# Nanobody substitutions against the Microbacterium tail terminator

The target is the tail terminator from Microbacterium: MSARSDLAELIAPDAPDTWEIHAHPVNLLPFDDPQTTVAVVIEQRSMTAGNTSPDGNGMPIAVELMLWVVVDGSRGDDTPDVEDLLEDAAATMIRILEPLPTHVWDGAATRDAYDNQKPAYQFTIRASGALTLEESA

The starting nanobody, numbered sequentially rather than by an antibody scheme: DVQLVESGGGLVQAGGSLRLSCAASGFTLSDYNTYWGRQAPGKGREWVSGISSIGGYTAYASSVKGRFTISRDNAKNTLYLQMNNLKPEDTALYYCARRHSLEFGFDYWGQGTQVTVSS

Backbone model:
Amino acid sequence: MSARSDLAELIAPDAPDTWEIHAHPVNLLPFDDPQTTVAVVIEQRSMTAGNTSPDGNGMPIAVELMLWVVVDGSRGDDTPDVEDLLEDAAATMIRILEPLPTHVWDGAATRDAYDNQKPAYQFTIRASGALTLEESA
Amino acid sequence: DVQLVESGGGLVQAGGSLRLSCAASGFTLSDYNTYWGRQAPGKGREWVSGISSIGGYTAYASSVKGRFTISRDNAKNTLYLQMNNLKPEDTALYYCARRHSLEFGFDYWGQGTQVTVSS
């Protein structure tokens, strides 16, 4: 299980029903479900050498994940409503991330555009992982 | 000195309940994100539950959600884990821990308290 998929599974039970969680980059134009208010997109930014594997198996690595909280900004000039929705979504994500022991948010949510188009906050999350070393049979 | 001392473990039949305690000293418990973890024989350590410093938000591993409840008593500086509907796979050494502010993983943990669930 990837660190991205693990994070998605940790978030999904506590996320509002109107959120979609994607453990990979996606095209979000437009949101497919009319009831979807927020898309969460989880990408891996980097891998580095780590000190311990999650369950003691494989070659330990540390991963840095980008997590995007994305809203549909296609509603034209309703900028205050879009910004309020986005800020509320970011606050909700912070509450979900704070108690997690295995995926550590670095304390910054950065306003940015997902895929250069959609209003979003970007989160940086650190986790541990492992590379499976295949043994010759 | 920072210390975390677990208690409340024991032998219990499947379906039973236990409440674990983690007494903290040398720091104020509510200033940290704090966690319960466990280690079963022949397995690596896994996290069980956490409670955030600010807001008291809680998280649970999927294997225990709905059966276990984390809480803390700030007046007693004590973290608790209420474990209900225990299963044999819950058998493990249970320990509490706190998270280092800028690094992932635990920076302090206790010696643990053994929980054994018989079938």

Every structure and every effect on binding described here comes from computation, not from an experiment.

## F104I

Binder F104, in CDR3, lies against target V104, R126, A127 and S128. If we make F104I, do we lose predicted affinity?

Result: No, we are predicted to gain it, and this mutant becomes the incumbent, the design on which further substitutions are made. Isoleucine keeps the contacts with target R126 and A127 and gives up the other two. A smaller, branched side chain may sit more comfortably on this strand, though the contacts alone do not explain the gain.

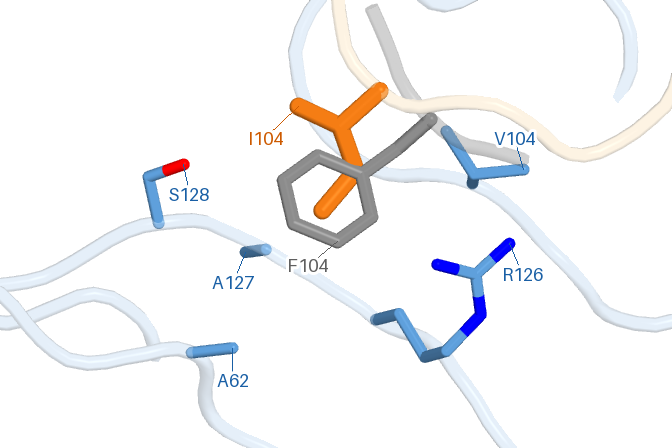
Binder F104I, with the old side chain in gray, the new one in orange, and target residues including V104, R126, A127 and S128 in blue. Each close-up shows one of several predicted models, with close polar atoms joined by dashes; the text goes by what most predictions agree on, which may be fewer bonds.

## G50E

Binder G50, in CDR2, only grazes target P99. What is your verdict on G50E: a help, a hindrance, or neither for binding?

Result: A severe hindrance, by prediction, so the incumbent stays. The mutant cannot be placed on the target with confidence. Glycine has no side chain, and there is probably too little room beside the proline for a long, charged one.

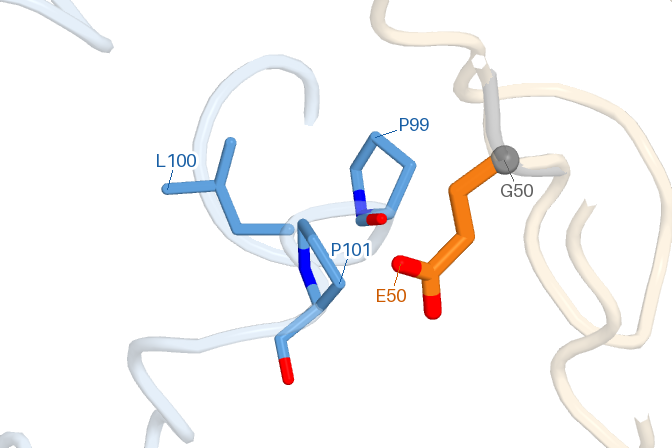
Binder G50E, laid onto the earlier design's pose, with target P99, L100 and P101.

## G50N

Asparagine is shorter than glutamate and uncharged. Put in place of the same binder glycine beside target P99, is it expected to keep, gain or lose binding?

Result: G50N is expected to lose a great deal, and we retain glycine. Again no reliable bound arrangement emerges. Since a neutral residue also fails, charge is unlikely to be the whole problem.

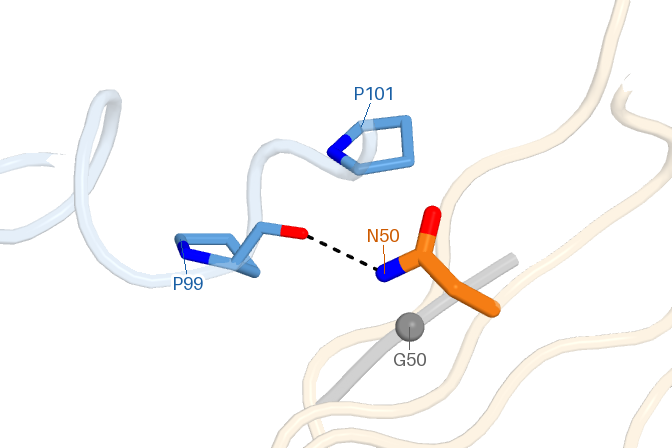
Binder G50N, shown with target P99 and P101.

## F106Y

In the incumbent, F106 of CDR3 makes only light contact with target P101. How would you characterise the impact of F106Y, which adds a hydroxyl, on the bound state?

Result: The modelled bound state is destabilised, and F106 stays. Yet the tyrosine rests more fully against target P101, and binder K65 gains a hydrogen bond to the backbone of target P13. These contacts do not account for the loss. Perhaps the hydroxyl gives up water without finding a partner.

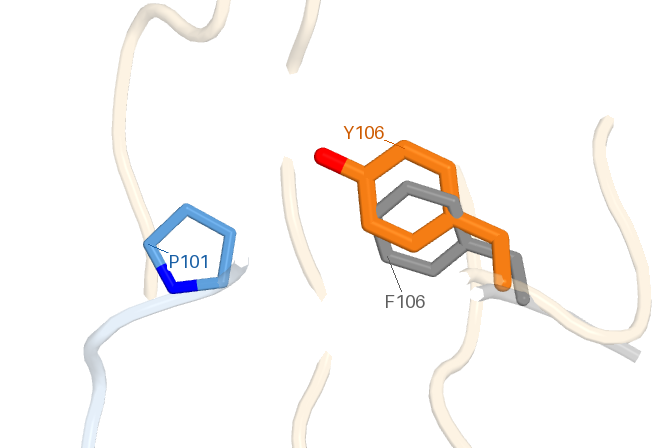
Binder F106Y, shown with target P101.

## G50V

Valine offers a compact, nonpolar side chain where binder G50 brushes target P99. Is G50V expected to be affinity-enhancing or affinity-reducing?

Result: Expected to be sharply reducing, with no dependable placement on the target, so the incumbent stands. Charged, polar and nonpolar replacements all fail here. The simplest inference is that the site needs glycine's small size, or possibly its backbone freedom.

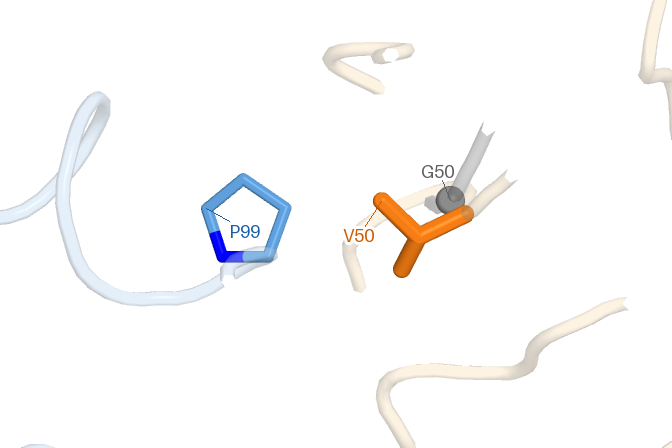
Binder G50V, shown with target P99.

## R99L

Binder R99, in CDR3, hydrogen-bonds to the backbone of target L100 and P101 and leans on target V104. Suppose someone swaps in R99L. Would that be an upgrade for binding?

Result: No, a large predicted downgrade, and we keep arginine. The mutant finds no convincing way to sit on the target. Leucine is shorter and its side chain cannot donate hydrogen bonds, so it presumably leaves the target loop's carbonyls without their partner.

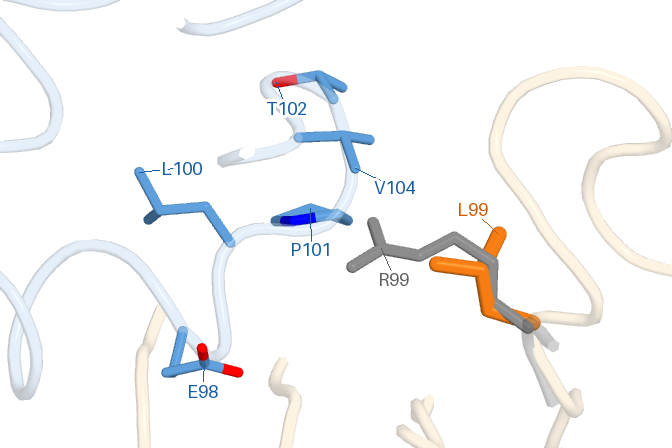
Binder R99L, laid onto the earlier design's pose, with target E98, L100, P101, T102 and V104.

## L102F

Binder L102, in CDR3, touches target D106, while its backbone hydrogen-bonds to target R126. If we make L102F, do we lose predicted affinity?

Result: No, computed affinity rises, and L102F joins F104I in the incumbent. Phenylalanine preserves the hydrogen bond and spreads across target W105, D106 and G107. Elsewhere, binder I104 picks up target V104, and binder Y57 loses its contact with target E98. The broad, flat ring probably covers this stretch of loop better than leucine can.

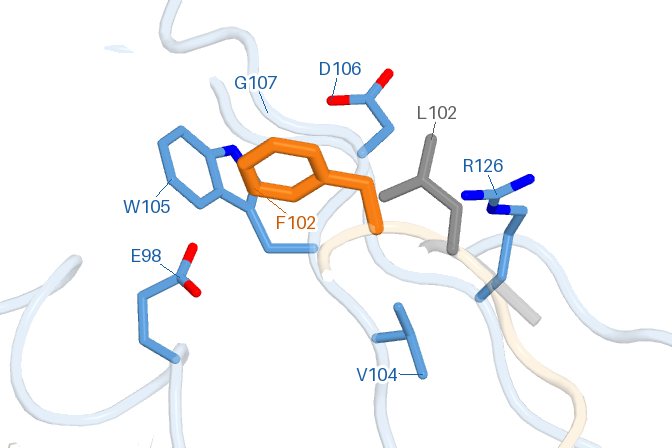
Binder L102F, shown with target residues including W105, D106, G107 and R126.

## N33Y

Binder N33, in CDR1, makes a hydrogen bond to the backbone of target E98. Would you call N33Y a help, a hindrance, or neither for binding?

Result: A major hindrance in the prediction, so N33 remains. No trustworthy structure of the complex emerges. A short amide suits a close approach to the target's backbone, whereas tyrosine likely both forfeits that bond and crowds the loop.

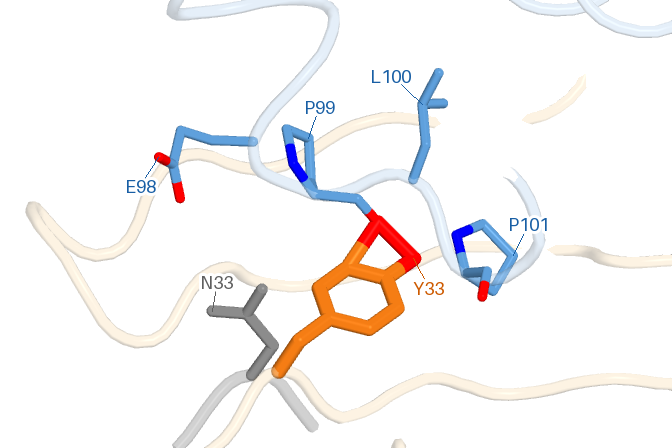
Binder N33Y, shown with target E98, P99, L100 and P101.

## E103S

Binder E103, in CDR3, only skims target V104 and R126. Is the E103S mutant expected to keep, gain or lose binding?

Result: Expected to keep it at about the same level, which leaves the incumbent in place. Serine makes the same faint contacts. This suggests that glutamate's charge and length contribute little, despite the target arginine nearby.

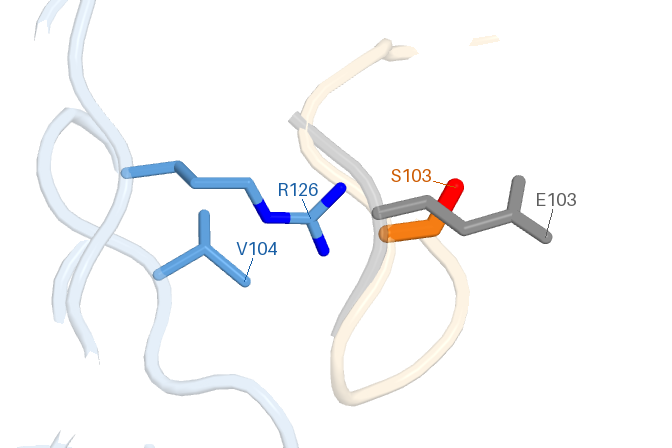
Binder E103S, shown with target V104 and R126.

## E103G

Now remove the side chain of binder E103 altogether, at the same spot beside target V104 and R126. What does E103G do to the bound state?

Result: The modelled bound state is strongly destabilised, and E103 stays. Glycine grazes only target V104. Although binder Y57 regains target E98, the neighbouring binder F102 loses its packing against target W105, D106 and G107. Since serine is tolerated, the likely cause is glycine's flexibility, which may loosen the loop that presents F102.

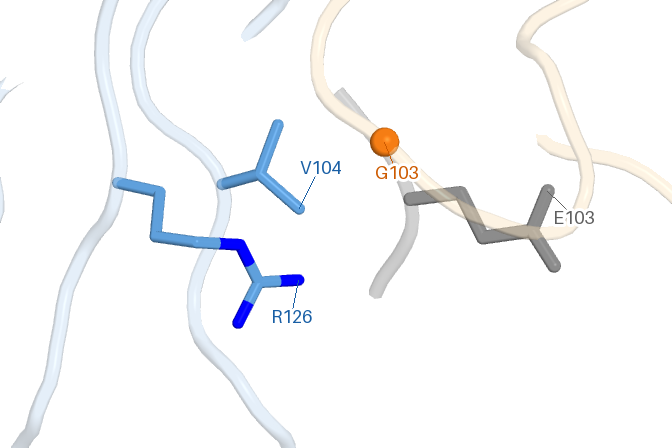
Binder E103G, shown with target V104 and R126.

## S101R

Binder S101, in CDR3, scarcely reaches target E98. Do you expect S101R to enhance affinity or reduce it?

Result: It is expected to enhance it, and the incumbent now carries S101R alongside L102F and F104I. Arginine forms a salt bridge with target E98, and binder Y57 settles against that glutamate again. A long, positive side chain plausibly spans a gap to this acidic helix residue that serine cannot.

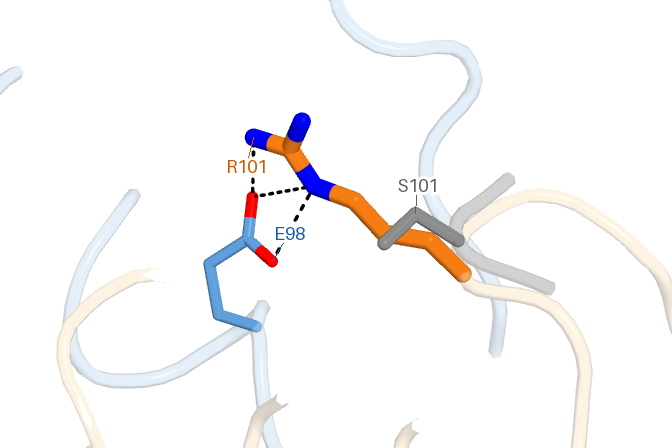
Binder S101R, shown with target E98.

## Y35K

Binder Y35, in CDR1, lies against target P99, L100 and P101 and hydrogen-bonds to the backbone of the first two. Suppose we swap in Y35K. Is that an upgrade for binding?

Result: No, a steep predicted downgrade, and tyrosine is retained. The mutant's position on the target becomes uncertain. A flexible, charged lysine is probably a poor substitute for a flat ring against this nonpolar, proline-rich loop.

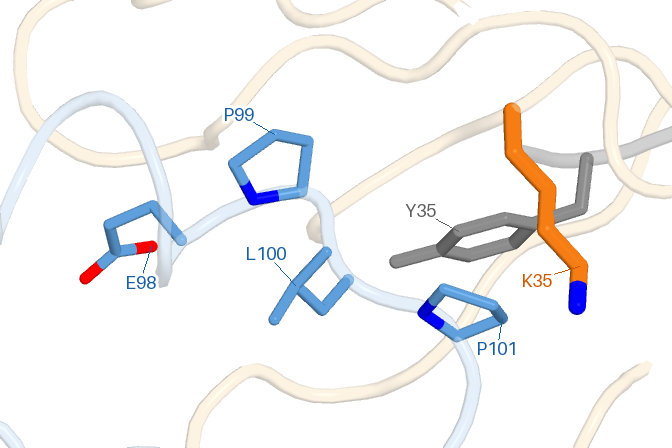
Binder Y35K, shown with target E98, P99, L100 and P101.

## E103G alongside R101

With R101 now in the binder's CDR3, its E103 still makes only glancing contact with target V104 and R126. If we make E103G in this setting, do we lose predicted affinity?

Result: Yes, computed affinity falls steeply, and the incumbent is unchanged. Glycine has no consistent contact with the target. Binder R101 loses its salt bridge to target E98, and binder F102 comes away from target W105 and D106. Losses at both neighbours support the idea that position 103 helps hold CDR3 in shape.

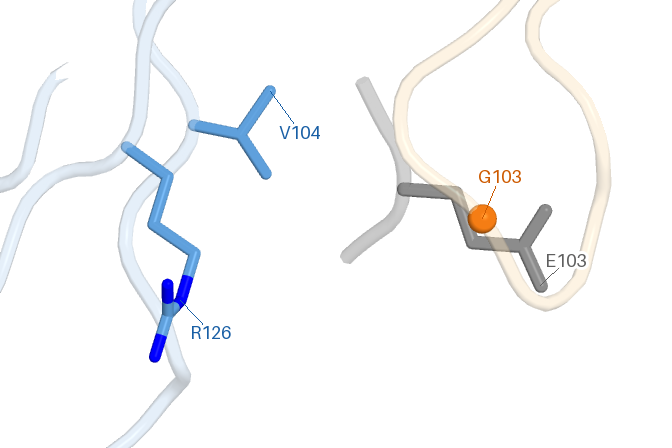
Binder E103G in the design carrying R101, shown with target V104 and R126.

## S52Y

Binder S52, in CDR2, sits against target E98 and P99. What is your verdict on S52Y for binding: help, hindrance, or neither?

Result: A large predicted hindrance, so serine stays. Tyrosine keeps the contact with target E98 but loses target P99, and binder Y57 no longer rests on target E98. The ring seems too bulky for a place where serine fits closely.

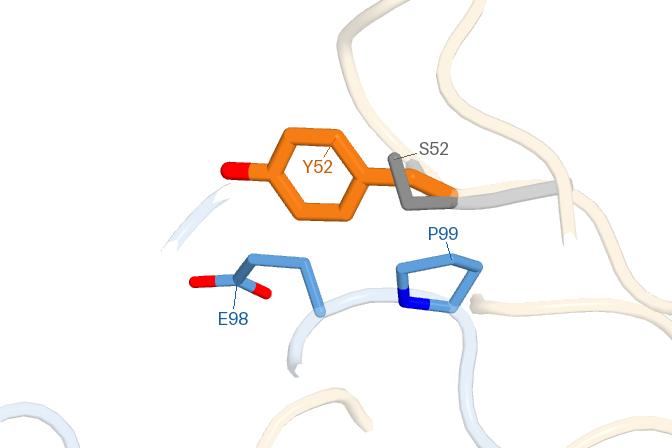
Binder S52Y, shown with target E98 and P99.

## Y35F

Recall that binder Y35 covers target P99, L100 and P101 and makes hydrogen bonds to that loop's backbone. Y35F removes only the hydroxyl. Should this mutant keep, gain or lose binding?

Result: It is predicted to keep roughly the same binding, and the incumbent retains Y35. Phenylalanine loses the hydrogen bonds but still covers all three target residues. Taken with Y35K, this points to the aromatic ring as the important feature.

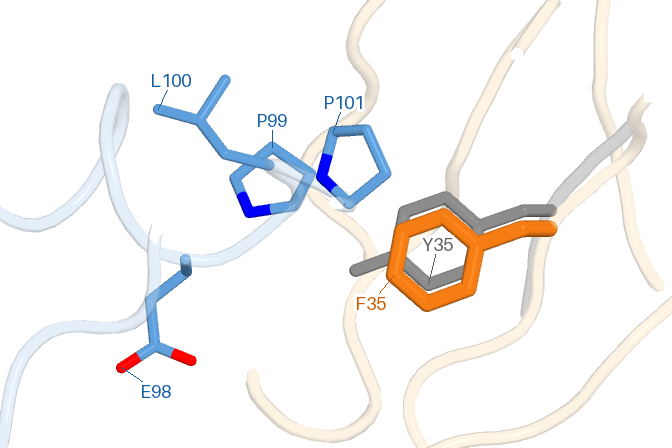
Binder Y35F, shown with target E98, P99, L100 and P101.

## What the target wants from a binder

The best design in the series carries S101R, L102F and F104I: DVQLVESGGGLVQAGGSLRLSCAASGFTLSDYNTYWGRQAPGKGREWVSGISSIGGYTAYASSVKGRFTISRDNAKNTLYLQMNNLKPEDTALYYCARRHRFEIGFDYWGQGTQVTVSS

It is predicted to bind far better than the starting nanobody, although confidence in its modelled interface is only moderate.

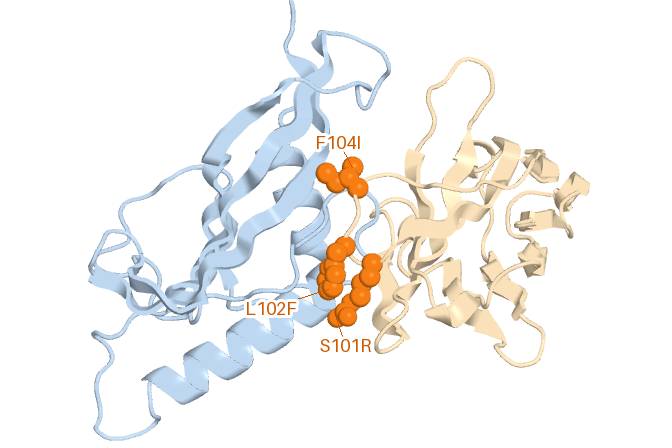
The whole final complex, with the target in pale blue, the binder in pale orange, and the side chains from S101R, L102F and F104I as orange spheres.

The predictions favor a close fit around target E98 to P101. On the binder, that means an aromatic ring at 35, glycine at 50, a small residue at 52, and N33 and R99 to hydrogen-bond to the target's backbone. Binder W47, Y57 and A59 add packing, and binder K65 pairs with target D14, but no mutant tests these four.

In CDR3, the predictions favor a long, positive side chain at 101 facing target E98, an aromatic ring at 102 over target W105 to G107, and isoleucine over phenylalanine at 104, against target R126 and A127. Binder position 103 accepts glutamate or serine and appears to matter mainly for the loop's shape.

They argue against adding a side chain at binder position 50, and against tyrosine at 33, 52 or 106, lysine at 35, leucine at 99 and glycine at 103. As positions 50 and 103 suggest, a residue that hardly contacts the target is not necessarily free to change.